# Nanobody substitutions against a nucleotidyltransferase family protein

The target, a nucleotidyltransferase family protein: MSIIAQLPLHLQLTHLRDVLSTNPTLVAVIHRAALLGLPNWYLAAGSLSQTIWNNVSGMPSDTGISDYDLVYHDASDLSYDAEDKRIQAGRALFADLGVDVEIRNQARVHLWYEQKHGVSCPPHGSTEAGIDSWISTSAMLGVRLESDGQWTVYAPRGLSDFFNMVARPNAVLGTREAYEKKARRWKRIWPKLQVEPWPASRKVSATFGLPEESASQSPVEISSQSR

The starting nanobody, numbered sequentially along its chain: QVQLVETGGGLVQPGGSLRLSCAASGFPIIFFRMGWARQVPGKGLEWVSRIGSQNLTFYQDSVKGRFTISRDNAKSTVYLQMNSLKPEDTAVYYCAKMEGKDLGPNDLWGQGTQVTVSS

Computed backbone of the complex, before any changes:
Amino acid sequence: MSIIAQLPLHLQLTHLRDVLSTNPTLVAVIHRAALLGLPNWYLAAGSLSQTIWNNVSGMPSDTGISDYDLVYHDASDLSYDAEDKRIQAGRALFADLGVDVEIRNQARVHLWYEQKHGVSCPPHGSTEAGIDSWISTSAMLGVRLESDGQWTVYAPRGLSDFFNMVARPNAVLGTREAYEKKARRWKRIWPKLQVEPWPASRKVSATFGLPEESASQSPVEISSQSR
Amino acid sequence: QVQLVETGGGLVQPGGSLRLSCAASGFPIIFFRMGWARQVPGKGLEWVSRIGSQNLTFYQDSVKGRFTISRDNAKSTVYLQMNSLKPEDTAVYYCAKMEGKDLGPNDLWGQGTQVTVSS
């Protein structure tokens, strides 16, 4: 059990920024992403959880990290070309980092989700709605740099599981097969990761898809004073 | 059925060119990182090139400037254009649907195509 996982959420948030800042590539992506003007954006998903897992495990900060996911929400133009324009701006901005920074408009997810994942997806009304639908709790974390230097954190399932190295299914969308494939890859890289099984029934999971623990249901700002 | 099939290999003179094709079936390549690796005689499998789901490309230093990876998502096909070929490029070339940053046993692999560069 991580000592950080047992702290109140507001103290966990301070430690979160410190832990994520151990990955200099992650810090560079957040600071440069703020220059793109993306509406309602987060750096989110696997790069965050995997940075935390690396820190908890005493491993190099970028171990096993495939890409950095930038998500945003802009429903004003759902064309691929509008999204691609932002993707191209990001390619220029991140070119020297040597990592894959993926940029995805959460307002477009329903237009391609079934082709990729085999199930239909309702339109997302916000970036947070997109994060809420992701297949594992280990992906359900987002951070944004604000103009005043604060980080806004969206953690709909709280932070304790990240620091305890626990991954749980979020069976709102996606499939058992997709979850188990991701979990097998994670276990190979982080053997101490505790992976909870996919639930027996999707309807049961949908009723409890947003637990009411100490998780923040709204984005939370944290101080830029962290050292 | 999910599979990758490479074509376009063959015998070519030093300085020549080949274009390898990797036809994917059973999944849309637009969502996935794709790559090329090669098995050089007397060496292990080595990474050659990869292309991200949003078309960011990466190359091994020994092929940078000579090889170009691309994809045609409508045709579900990945390409490797190989120019200025050298004898040391002789290898079996494999296409992969990559699960992570590096090639690994959980990636989906094609059967491979032989490229021979010799005078």

All structures and outcomes here are computed predictions, and real binding may differ.

## Trial 1: G52R

G52, in the nanobody's CDR2 loop, just grazes target D100. With arginine there, the variant is predicted to bind more weakly than the starting design, which remains the reference, or best design so far. The variant cannot be placed reliably on the target, so its contacts are unknown; arginine may simply be too large.

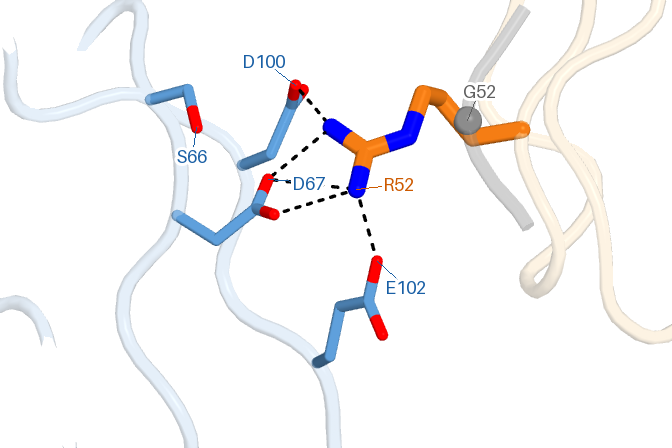
G52R, with the old residue in gray, the new one in orange, and target S66, D67, D100 and E102 in blue. The close-ups each come from a single predicted structure, whose polar contacts are dashed; the description keeps to bonds found in a majority of the models.

## Trial 2: F31Y

F31 in CDR1 rests against target W112, Q115 and K116, and tyrosine adds only a hydroxyl to its ring. Predicted binding is weaker, so phenylalanine stays. No dependable arrangement of the complex emerges to explain why, though this helical patch may favor a wholly nonpolar ring.

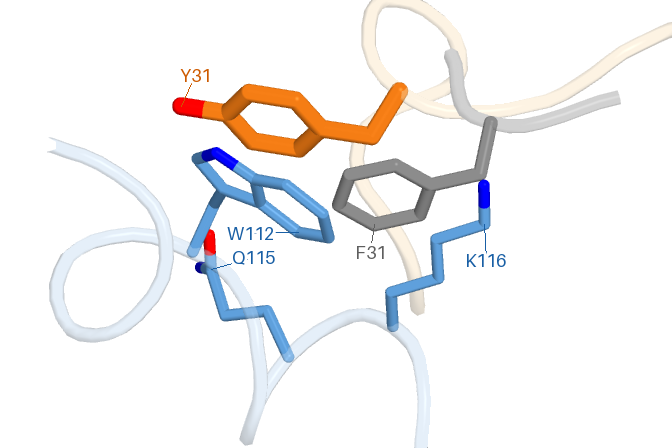
F31Y beside target W112, Q115 and K116.

## Trial 3: N55G

This substitution removes the side chain of CDR2's N55, which brushes target R91. The variant is predicted to bind more tightly and becomes the reference. Glycine touches R91 just as lightly, so contacts do not explain the gain. Its flexible backbone may let the loop turn more easily.

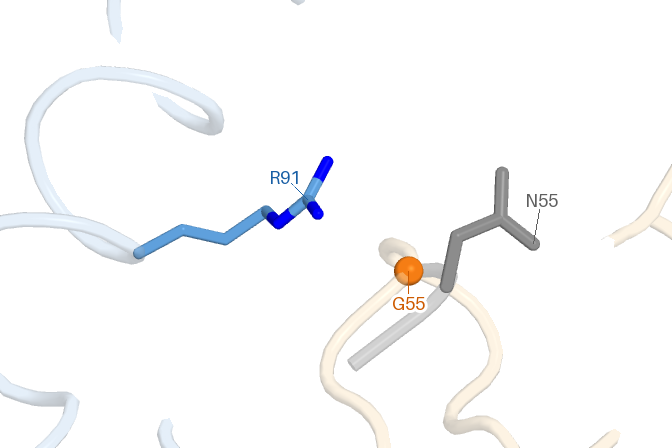
N55G near target R91.

## Trial 4: G104D

Aspartate replaces G104, a CDR3 residue with no consistent target contact. The result is predicted to bind much more tightly, and G104D joins N55G in the reference.

The aspartate lies against target R188 and forms a salt bridge with it, probably giving the loop an anchor on a positively charged helix. Elsewhere, nanobody K101 gains a hydrogen bond to the backbone of target I65, among other shifts.

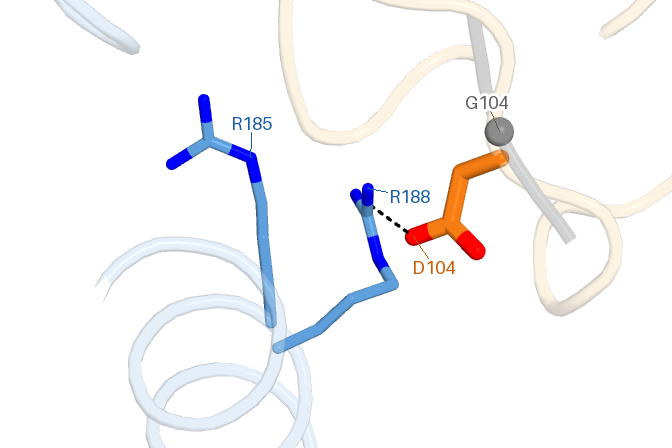
G104D with target R185 and R188, the old binder overlaid on the new pose.

## Trial 5: L103S

Next door in CDR3, L103 makes only glancing contact with target R188. Changing it to serine gives a nanobody predicted to bind much more weakly, so leucine is kept.

Serine finds no lasting partner, nanobody F32 loses contact with target K116, and K101's new hydrogen bond disappears. Leucine may help hold CDR3 in shape, which would make it more important than its slight contact suggests.

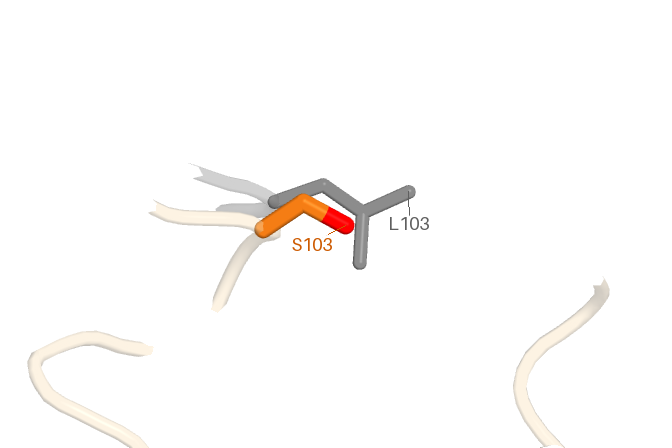
L103S, with no target residue close enough to draw.

## Trial 6: G100Y

Here tyrosine replaces CDR3's G100, which lightly touches target S66 and R185. This variant is predicted to bind more weakly, and the reference stands.

The ring settles against both residues, but the salt bridge between nanobody D104 and target R188 is lost. Making room for a side chain probably disturbs the rest of the loop.

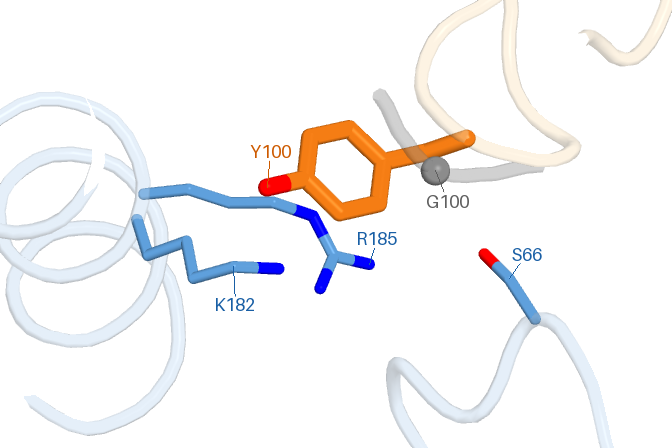
G100Y among target S66, K182 and R185.

## Trial 7: R33Y

R33 in CDR1 forms a salt bridge with target D67. With tyrosine in its place, predicted binding is much weaker, and the substitution is dropped.

Tyrosine contacts target D100 and hydrogen-bonds to it, but the salt bridge is gone, and nanobody K101 loses its hold on target I65. A neutral ring seems a poor replacement for a positive charge beside two aspartates.

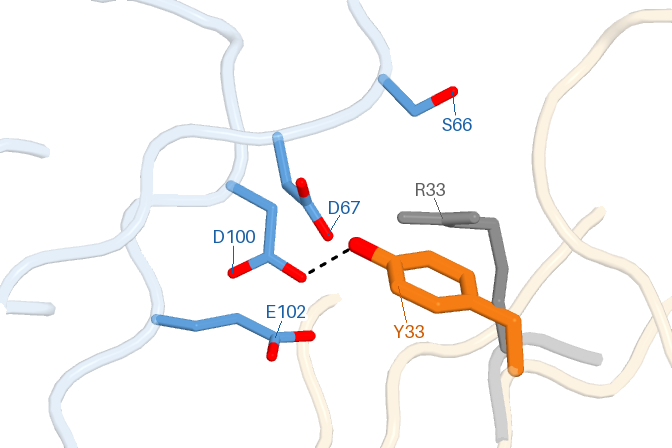
R33Y with target S66, D67, D100 and E102.

## Trial 8: N106D

N106 in CDR3 has no regular partner on the target, and aspartate keeps its shape while adding a negative charge. The variant is predicted to bind more tightly, making N55G/G104D/N106D the reference.

D106 sits against target K181 and forms salt bridges with R184 and R188. Nanobody D104 and P105 also gain contacts with target R185 and R188, respectively. A closer charge match to this basic helix is the likely reason.

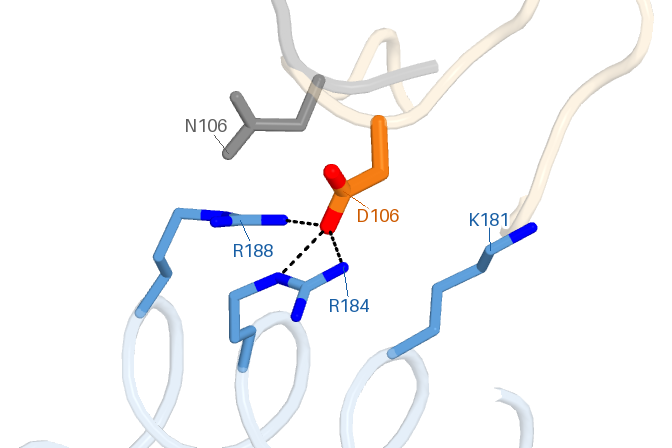
N106D with target K181, R184 and R188.

## Trial 9: G52L

CDR2's G52, still just reaching target D100, now becomes leucine. The nanobody is predicted to bind much more weakly, so glycine remains.

Leucine presses against target D100, which gains salt bridges to nanobody R33 and R50. However, nanobody S53 and Q54 lose contacts with target E102, and nanobody P28 parts from target Q115. Together with G52R, this suggests that bulk here upsets the fit, charged or not.

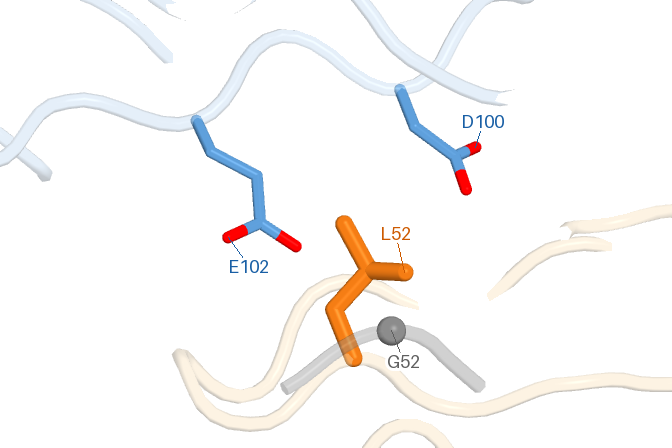
G52L beside target D100 and E102.

## Trial 10: G100D

This trial puts aspartate at nanobody G100, which skims target S66 and R185. The prediction is weaker binding, leaving the reference unchanged.

The aspartate makes a hydrogen bond to S66 and a salt bridge to R185, but nanobody D104 and P105 give up the contacts gained with N106D. As with tyrosine, local gains seem to come at a cost farther along CDR3.

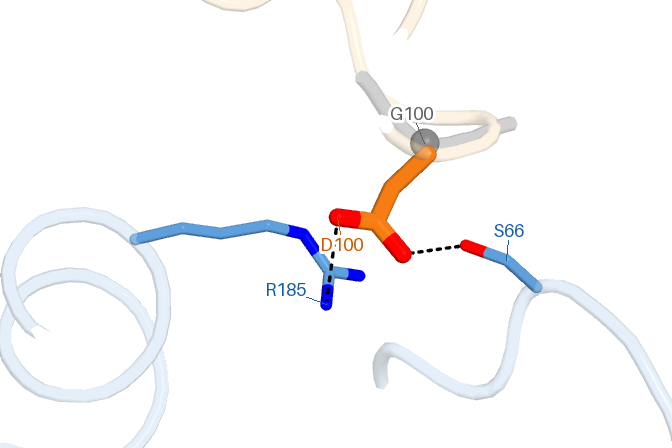
G100D beside target S66 and R185.

## Trial 11: S53V

S53 in CDR2 hydrogen-bonds to target E102 and R104, which a valine side chain cannot do. The valine variant is predicted to bind about as tightly as the reference and is not carried forward.

Valine only brushes those two residues. The serine's hydrogen bonds may be worth little overall, perhaps because water can replace them.

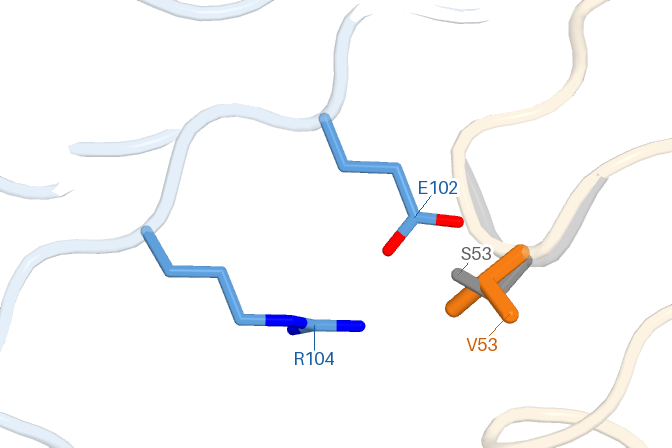
S53V with target E102 and R104.

## Trial 12: L56Q

Glutamine replaces CDR2's L56, which lies against target R91 and D100. Predicted binding is essentially unchanged, and the reference keeps leucine.

Glutamine retains the contact with D100 but not R91, while nanobody K101 picks up target G64. This polar surface appears to tolerate either side chain.

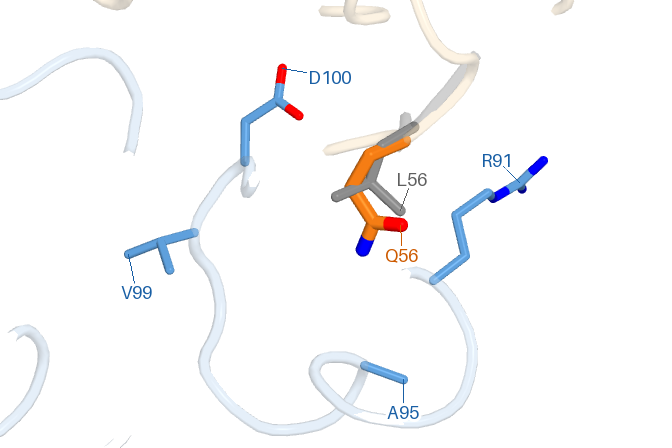
L56Q near target R91, A95, V99 and D100.

## Trial 13: S53K

Nanobody S53, the hydrogen-bond partner of target E102 and R104, now becomes lysine. The variant is predicted to bind about equally well, so serine stays.

Lysine forms a salt bridge with E102 but also approaches the positive charge of target K116, and nanobody L56 loses contact with target R91. These effects may roughly cancel.

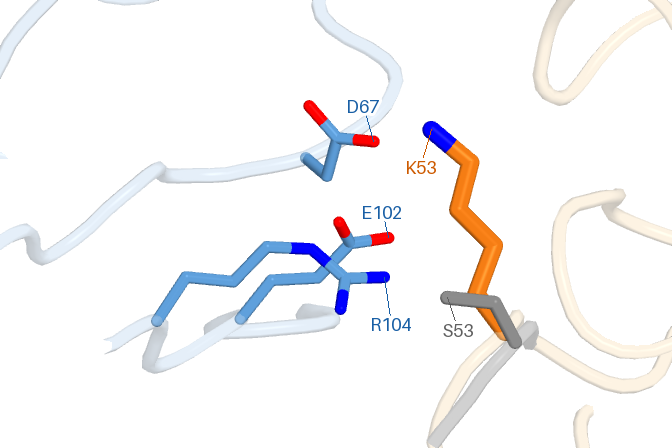
S53K with target D67, E102 and R104.

## Trial 14: G100L

Leucine takes the place of nanobody G100, in faint contact with target S66 and R185. This version is predicted to bind more weakly and is set aside.

Despite its size, leucine only grazes target S66, R185 and I189, and nanobody L56 loses target R91. Aromatic, acidic and aliphatic replacements all fall short, suggesting that CDR3 depends on glycine's small size or backbone freedom here.

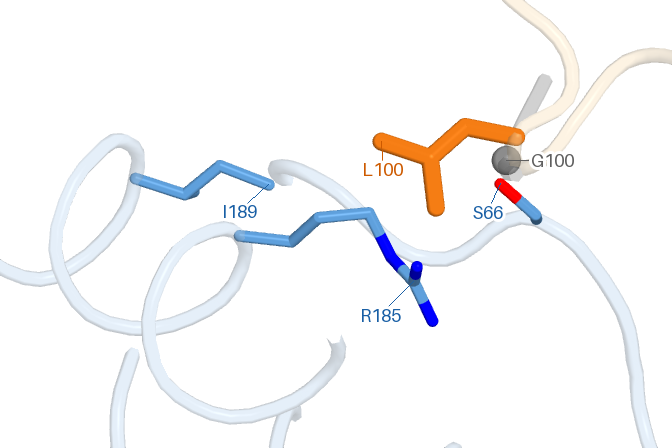
G100L with target S66, R185 and I189.

## The final design

The best design carries N55G/G104D/N106D and is predicted to bind much more tightly than the start, with a confidently modelled interface.

Its sequence: QVQLVETGGGLVQPGGSLRLSCAASGFPIIFFRMGWARQVPGKGLEWVSRIGSQGLTFYQDSVKGRFTISRDNAKSTVYLQMNSLKPEDTAVYYCAKMEGKDLDPDDLWGQGTQVTVSS

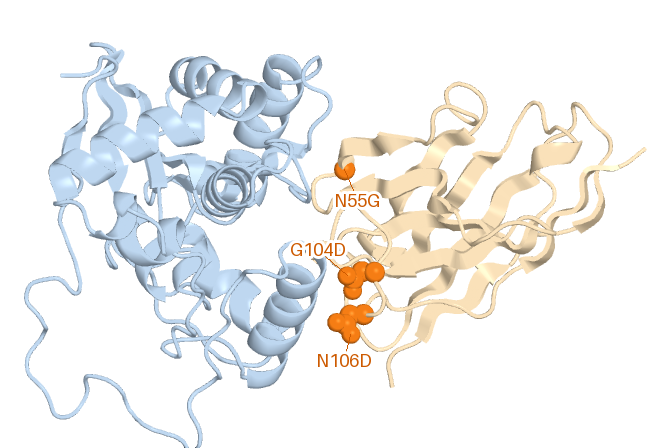
The whole final complex, with the target in pale blue, the nanobody in pale orange and the side chains that differ from the start as orange spheres.

## What this target wants from a binder

The predictions favor well-placed complementary charges. The target's basic helix suits acidic CDR3 residues: E99 pairs with target K181, D104 with R188, and D106 with R184 and R188. Target D67 favors the opposite charge, supplied by nanobody R33.

Around these pairs, CDR1's nonpolar P28, F31 and F32 cover target W112, Q115 and K116, with phenylalanine preferred over tyrosine at 31. CDR2's S53, Q54, L56 and F58 line the target strand from D100 to R104, and positions 53 and 56 tolerate the alternatives tried.

The predictions also favor nanobody residues that hardly touch the target: glycine at 52, 55 and 100, and leucine at 103. They argue against adding bulk at 52 or 100, shrinking L103 to serine, or trading R33's charge for a ring. Even a new salt bridge can accompany weaker predicted binding when contacts elsewhere are lost.